Interviewer: The target is the transcriptional regulator MraZ from Bacillota, or possibly one domain of it.

Target sequence: MALLLGQYVHNMDPKNRLFIPSSLRDELGQKFVLCTPPNGEKCLFGYAVADWQELAEKVNGQPTGRDLTLRQRFTYLNVDTVTHDSQGRITIKNSFCEYAGLEREVFILGAGRRMEIWDLAAWNRMLEAAKANNEFPAYDFPF

Starting minibinder: QRERYSEEAIRFIQFIAIILWERGIEVPGERAYLYLRALENSPEAREIARRIAEAFKSGDEAALDELLREFEEVVERYERQ

Backbone model:
């Protein structure tokens, strides 16, 4: 089970290649899964293969419902397996770049069990909107 | 074997990293891992973490900045042990 931490900014190159920091690569493995989020956010999620398989098993165990099943199936059809090259870069396919609006500056976030890839400007707009709507979590820390 | 960490501690580290990001401070994974270890194993780190959450809720930016610095100091002390 991967533990993905850290925040980074890197630029997409003209061939849609993105450097993935070594700490994230070590946890994700040589080959890992990119997908569009099931909740419709305009970013990409990255999973180690084993963690993706666990999510797939969890989906298969949910109660049956035609609308839920179709939405989950459609979401998982937006999945790509990527491999980082000798320089630590992955190639993000055009449809994913268009979905997430990835242009030049990319924000990369370790979110525990997944990596998130955002256009940097879109990330900043999401944070501003969350604060304006009081949706930025006021974390109730139970220590 | 990899240590297990509570979901609450992981979420708090992500919260801290976002706050530091807004202050121009990047938290790479190695540093975030040290924060996580301290939270799980140091009562002093947990107490400062609680105060950080309170300062954030109250909007007290000066207190928040000082507490973030204190948190870093506690993490460094814990790691030197």
């Amino acid at each position: 089970m991967a533990l993905l931490l850290g925040q980074y900014v890197h630029n997409m190159d003209p061939k849609n290649r993105l450097f993935i920091p070594s700490s994230l690569r070590d946890e994700l493995g040589q080959k890992f899964v990119l997908c569009t989020p099931p909740n419709g956010e305009k970013c990409l999620f990255g999973y180690a293969v084993a963690d993706w398989q666990e999510l797939a098993e969890k989906v298969n165990g949910q109660p049956t419902g035609r609308d839920l099943t179709l939405r989950q199936r459609f979401t998982y059809l937006n999945v790509d397996t990527v491999t980082h090259d000798s320089q630590g870069r992955i190639t993000i396919k055009n449809s994913f770049c268009e979905y997430a609006g990835l242009e030049r500056e990319v924000f990369i976030l370790g979110a525990g069990r997944r990596m998130e890839i955002w256009d940097l400007a879109a990330w900043n707009r999401m944070l501003e909107a969350a604060k304006a709507n009081n949706e930025f979590p006021a974390y109730d820390f139970p220590f | 074997q990899r240590e297990r960490y509570s979901e609450e501690a992981i979420r708090f580290i992500q919260f801290i990293a976002i706050i530091l990001w807004e202050r121009g401070i990047e938290v790479p994974g190695e540093r975030a891992y040290l924060y996580l270890r301290a939270l799980e194993n140091s009562p002093e780190a947990r107490e400062i973490a609680r105060r950080i959450a309170e300062a954030f809720k109250s909007g007290d930016e000066a207190a928040l900045d000082e507490l973030l610095r204190e948190f870093e100091e506690v993490v460094e002390r814990y790691e030197r042990q």

Designer: All structures and outcomes here are computed predictions, with nothing measured in an assay.

Interviewer: The first round swaps the binder's Arg11 to Lys and Leu39 to Ala. They rest on target Tyr139 and Phe141, respectively.

Designer: The pair is predicted to be harmless but no improvement, so the start remains the running best. Lys11 keeps the Tyr139 contact, as a similar side chain might, and Ala39 meets target Phe143 instead.

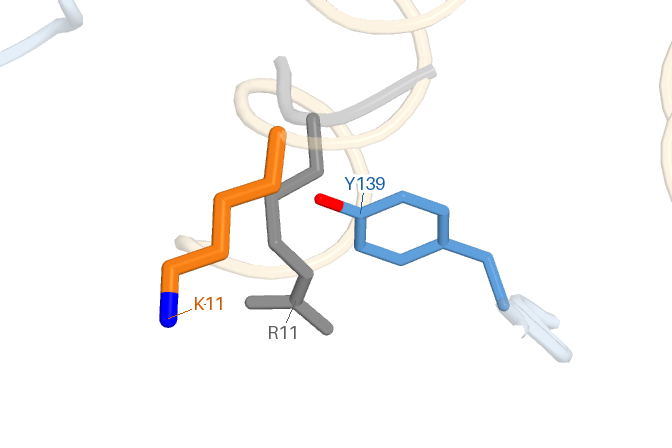
Arg11 to Lys beside target Tyr139, with the old side chain gray, the new one orange and target residues blue. Dashes in these pictures mark polar contacts in a single prediction; a bond that most other predictions lack is treated as absent in the text.

Interviewer: What about Gln14 to Ala with Gly29 to Asn? Gln14 touches target Ala111 and hydrogen-bonds to its backbone, while Gly29's backbone bonds to target Tyr8.

Designer: That ranks far worse, and the complex can't be placed reliably. Alanine cannot make glutamine's side-chain bond, and asparagine may crowd a spot suited to glycine. Either could be responsible.

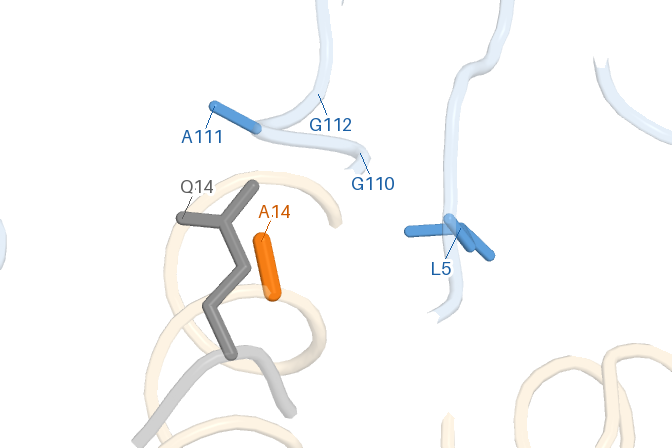
Gln14 to Ala, with target Leu5, Gly110, Ala111 and Gly112.

Interviewer: Next come Pro28 to Ala, Glu30 to Met and Leu39 to Val. Pro28 grazes target Gly6 and Tyr8, Glu30 brushes target Ser23, and Leu39 lies on target Phe141.

Designer: The trio underperforms in silico. Ala28 settles against Tyr8, Met30 finds no lasting partner, and Val39 shifts to target Phe143. Binder Arg50 loses its bond to Phe143's backbone, but that also happens in the first round, so the cause is unclear.

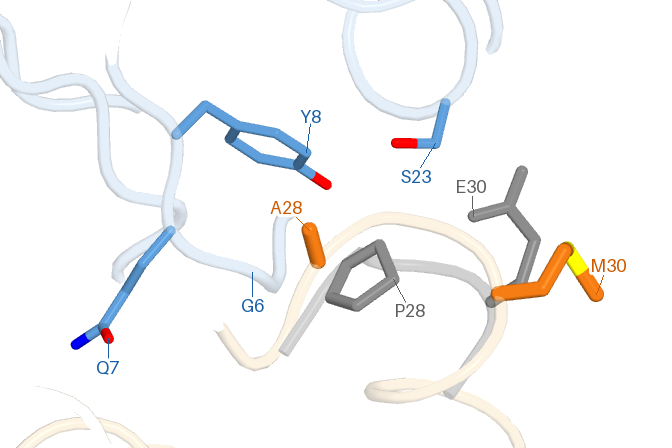
Pro28 to Ala and Glu30 to Met, with target Gly6, Gln7, Tyr8 and Ser23.

Interviewer: And Ala32 to Ile alone? That second-helix alanine sits against target Leu5.

Designer: It is predicted to be harmful. Ile32 still touches Leu5, but binder Phe12, Leu39 and Lys57 lose contacts along the target's C-terminal tail, though Leu39 picks up Phe143. The branched side chain probably needs too much room and shifts the binder.

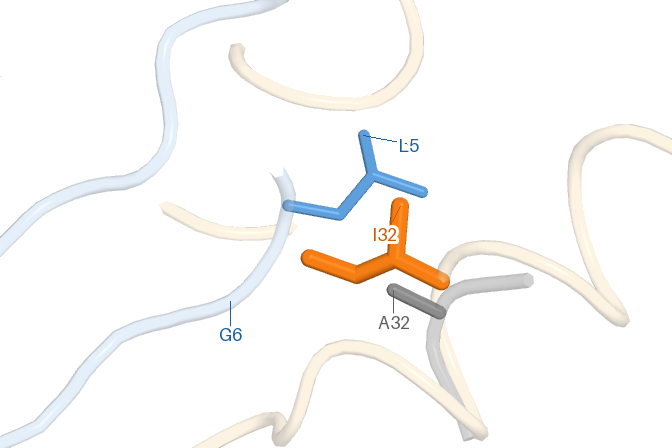
Ala32 to Ile, with target Leu5 and Gly6.

Interviewer: Now Ala17 to Met in the first helix and Glu26 to Gln in the following loop. Both old residues touch target Gln7.

Designer: This comes out ahead in the prediction and becomes the running best. Met17 covers target Gly6 and Gln7, with a backbone hydrogen bond to Gln7. Gln26 bonds to Gln7's backbone, and binder Trp21 now touches that residue too. A longer side chain and an amide that can donate hydrogen bonds plausibly improve the fit, though their shares can't be separated.

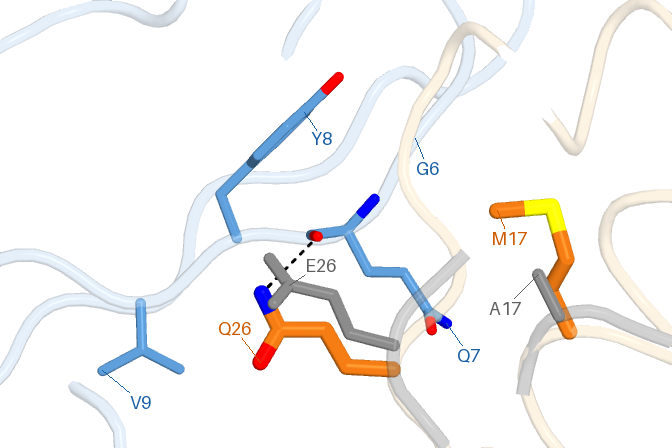
Glu26 to Gln and Ala17 to Met, with target Gly6, Gln7, Tyr8 and Val9.

Interviewer: How does Glu22 to Met fare? In this design, the glutamate lies against target Leu127 and Phe136 and forms a salt bridge with target Lys131.

Designer: It ranks better and is carried forward. Met22 contacts all the same residues, while binder Glu61 takes over the salt bridge. Methionine likely suits this greasy patch, which includes the lysine's hydrocarbon stem.

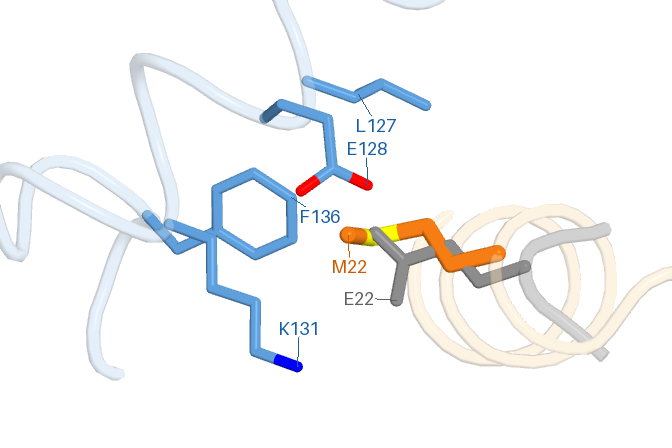
Glu22 to Met, with target Leu127, Glu128, Lys131 and Phe136.

Interviewer: Take Ala9 to Ile, Gln26 to Arg and Lys57 to Gly. Ala9 touches target Phe143, Gln26 bonds to target Gln7, and Lys57 touches target Ala138 while pairing with target Asp140.

Designer: Together they come out behind in the prediction. Ile9 and Arg26 only skim the target, and Gly57 has no stable contact. The lost packing, hydrogen bond and salt bridge could each matter, as could glycine's tendency to loosen a helix.

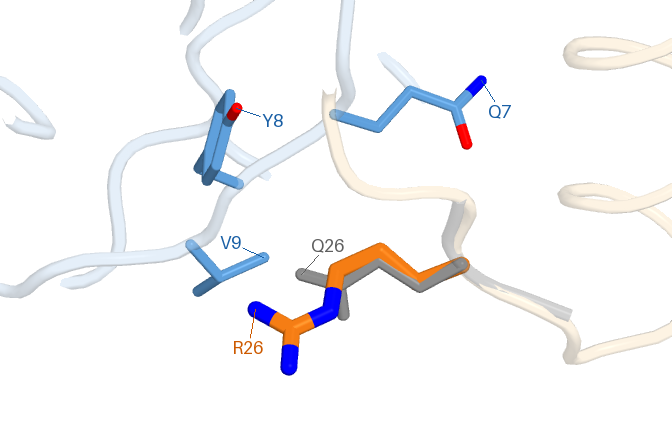
Gln26 to Arg, with target Gln7, Tyr8 and Val9.

Interviewer: Then there are Gln14 to Leu, Ile18 to Asp and Ile19 to Leu, all in the first helix. Gln14 rests on target Ala111, Ile18 on target Trp123, Leu127 and Phe136, and Ile19 has no regular partner.

Designer: The set outperforms in silico, giving a new running best. Leu14 stays on Ala111, Asp18 keeps only Phe136, and Leu19 and binder Phe15 gain contact with that ring. Added packing may help, as may leucine's preference for helices. The contacts don't explain how a charge is tolerated beside this hydrophobic patch, and no one swap can be credited.

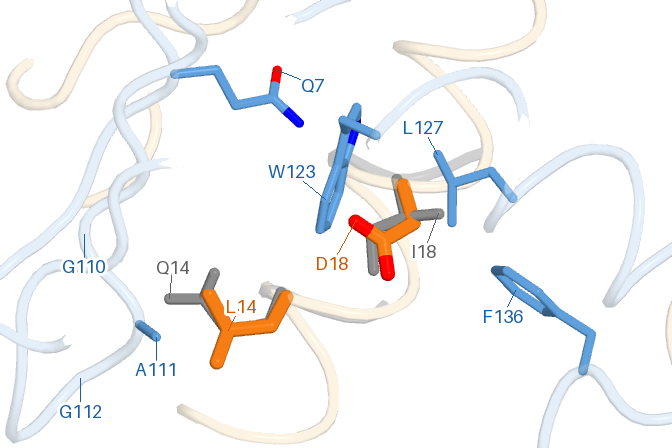
Gln14 to Leu and Ile18 to Asp, with target Gln7, Gly110 to Gly112, Trp123, Leu127 and Phe136.

Interviewer: What happens with Arg11 to Gly? By now the arginine only brushes target Tyr139.

Designer: The ranking hardly moves, and the swap isn't kept. Gly11 just grazes target Phe141. The arginine apparently contributes little.

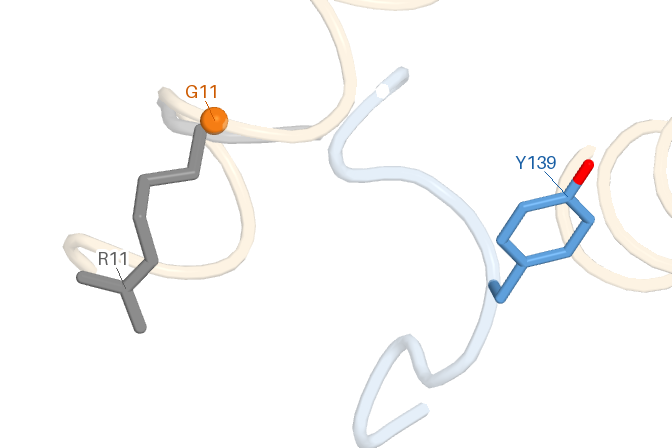
Arg11 to Gly, with target Tyr139.

Interviewer: Consider Tyr5 to Met and Leu14 to Asn. Tyr5 now has no consistent target contact, and Leu14 sits on target Ala111.

Designer: The design ranks about level, so the running best stands. Met5 also lacks a partner. Asn14 bonds to the backbone of target Gly110 and binder Asp18 to target Gln7, but binder Glu7 loses its salt bridge to target Arg113, and Met17 its bond to Gln7. Gains and losses may cancel.

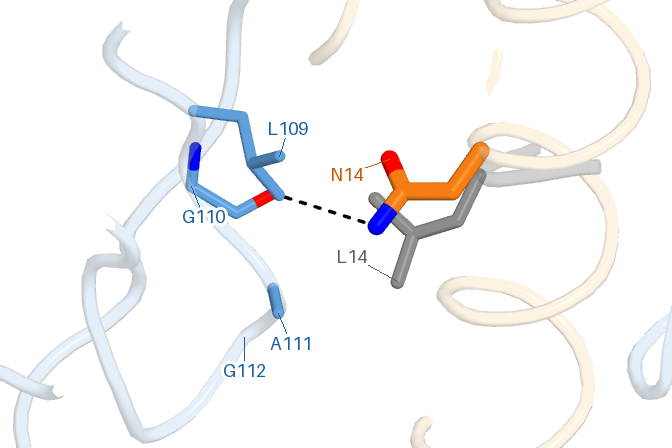
Leu14 to Asn, with target Leu109 to Gly112.

Interviewer: Suppose Arg11 to Gly comes with Tyr33 to Arg. The old residues lightly touch target Tyr139 and Leu5, respectively.

Designer: That is predicted to be harmless, without displacing the running best. Gly11 stays marginal. Arg33 lies on target Leu3, bonds to its backbone and forms a salt bridge with target Glu27. Perhaps these bonds only repay the cost of shedding water and fixing a flexible side chain.

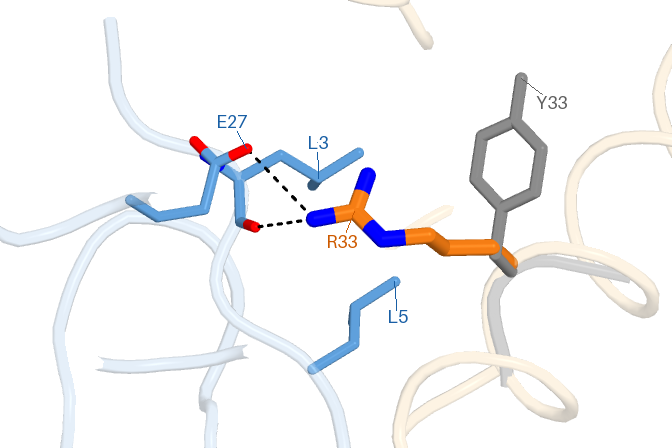
Tyr33 to Arg, with target Leu3, Leu5 and Glu27.

Interviewer: And Tyr33 to Arg with Phe15 to Leu? Tyr33 skims target Leu5, and Phe15 leans on target Phe136.

Designer: They tie with the running best in silico and are set aside. Arg33 makes the same bonds, and Leu15 keeps Phe136, suggesting that contact needs no aromatic ring from the binder.

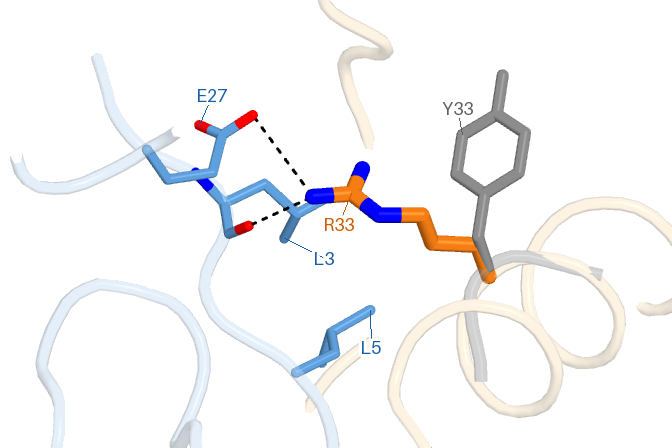
Tyr33 to Arg near target Leu3, Leu5 and Glu27.

Interviewer: What of Pro28 to Asp? This loop proline sits loosely by target Gly6, Gln7 and Tyr8.

Designer: It ranks about the same, so proline stays. Asp28 rests against Tyr8, and the loop seems not to depend on proline's rigidity.

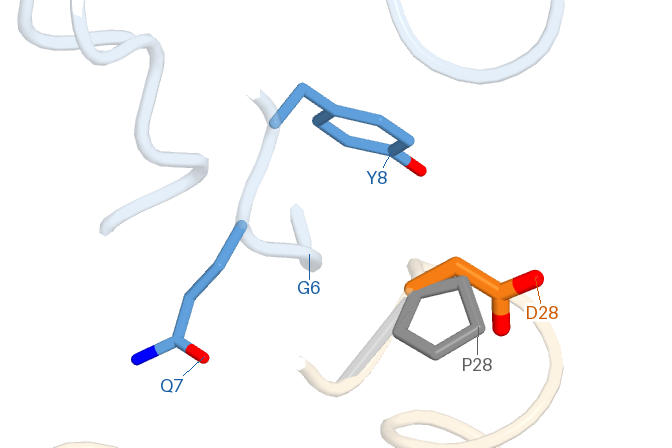
Pro28 to Asp, with target Gly6, Gln7 and Tyr8.

Interviewer: Now combine Arg11 to Gly, Phe15 to Leu and Pro28 to Asp. Arg11 grazes target Tyr139, Phe15 contacts target Phe136, and Pro28 brushes target Gly6 through Tyr8.

Designer: The combination comes out even in the prediction and isn't adopted. Gly11 loses touch, Asp28 meets Tyr8, and Leu15 reaches target Phe136, Tyr139 and Phe141. Binder Lys57's salt bridge disappears, so it appears dispensable here.

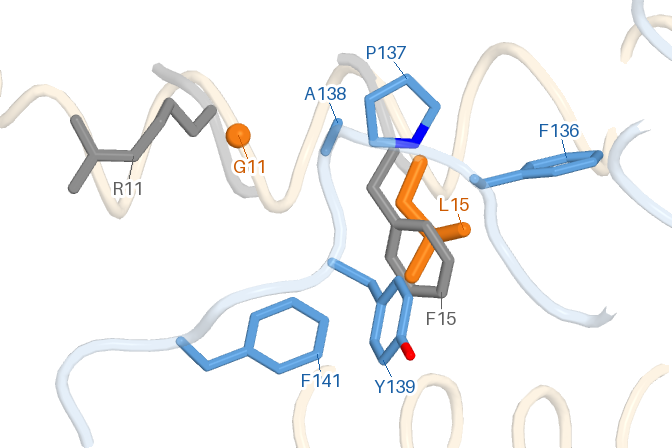
Phe15 to Leu and Arg11 to Gly, with target Phe136 to Tyr139 and Phe141.

Interviewer: How about Met17 to Asn and Trp21 to Phe? Met17 covers target Gly6 and Gln7. Trp21 nestles among target Gln7, Val9, Phe107, Leu120, Trp123 and Leu127, and hydrogen-bonds to target Asn124.

Designer: The pair ranks worse. Asn17 retains only packing against Gln7. Phe21 keeps Phe107, Trp123 and Leu127, but lacks the ring NH to bond with Asn124. Binder Gln26 moves to Val9, and both it and Val27 lose a bond to Gln7. The smaller side chains probably underfill the site, though either swap could dominate.

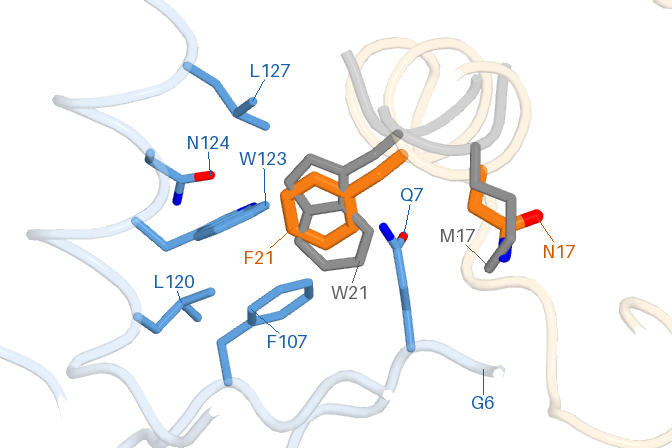
Trp21 to Phe and Met17 to Asn, with target Gly6, Gln7, Phe107, Leu120, Trp123, Asn124 and Leu127.

Interviewer: Take Gln1 to Ser, Phe15 to Leu and Tyr33 to Arg. Gln1 has no fixed target partner, Phe15 touches target Phe136, and Tyr33 grazes target Leu5.

Designer: These are predicted to be neutral and aren't kept. Ser1 remains free, Leu15 holds Phe136, and Arg33 again engages target Leu3 and Glu27, while binder Lys57 loses its salt bridge. The extra bonds again seem to bring no net benefit.

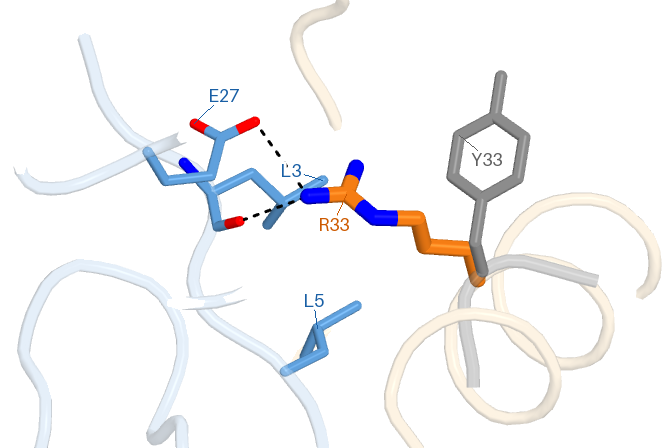
Tyr33 to Arg alongside target Leu3, Leu5 and Glu27.

Interviewer: Which design is best overall?

Designer: The one from round eight, carrying Gln14 to Leu, Ala17 to Met, Ile18 to Asp, Ile19 to Leu, Glu22 to Met and Glu26 to Gln. It ranks far better than the start, with a confidently predicted interface.

Final sequence: QRERYSEEAIRFILFIMDLLWMRGIQVPGERAYLYLRALENSPEAREIARRIAEAFKSGDEAALDELLREFEEVVERYERQ

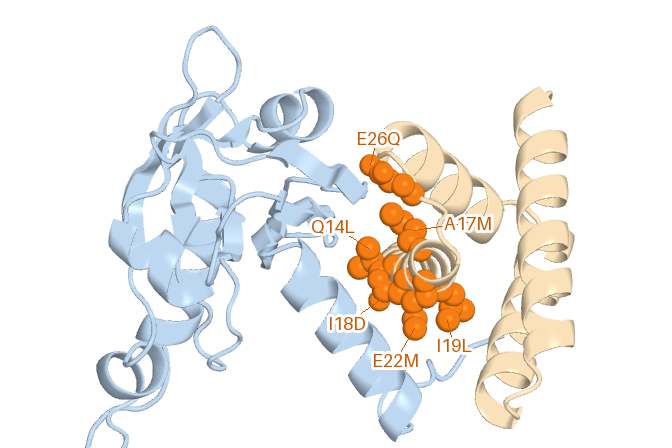
The whole final complex, with the target pale blue, the binder pale orange and side chains that differ from the start as orange spheres.

Interviewer: What does this target want from a binder?

Designer: The predictions favor tryptophan at binder position 21, filling the hydrophobic pocket around target Phe107 and Trp123, and methionine at 22, against target Leu127 and Lys131. Along the target's Gly6 to Tyr8, they favor Met17 and Gln26 together, with backbone hydrogen bonds from Val27 and Gly29. Target Phe136 suits hydrophobic partners at binder positions 15 and 19, while binder Phe12, Leu39 and Phe56 meet the target's aromatic tail.

Binder positions 11, 28 and 33 look permissive, and 14 accepts leucine or asparagine. The predictions argue against isoleucine at 32, shrinking 17 and 21 together, and pairing Ala14 with Asn29. They also caution against assuming that an extra salt bridge makes a better design.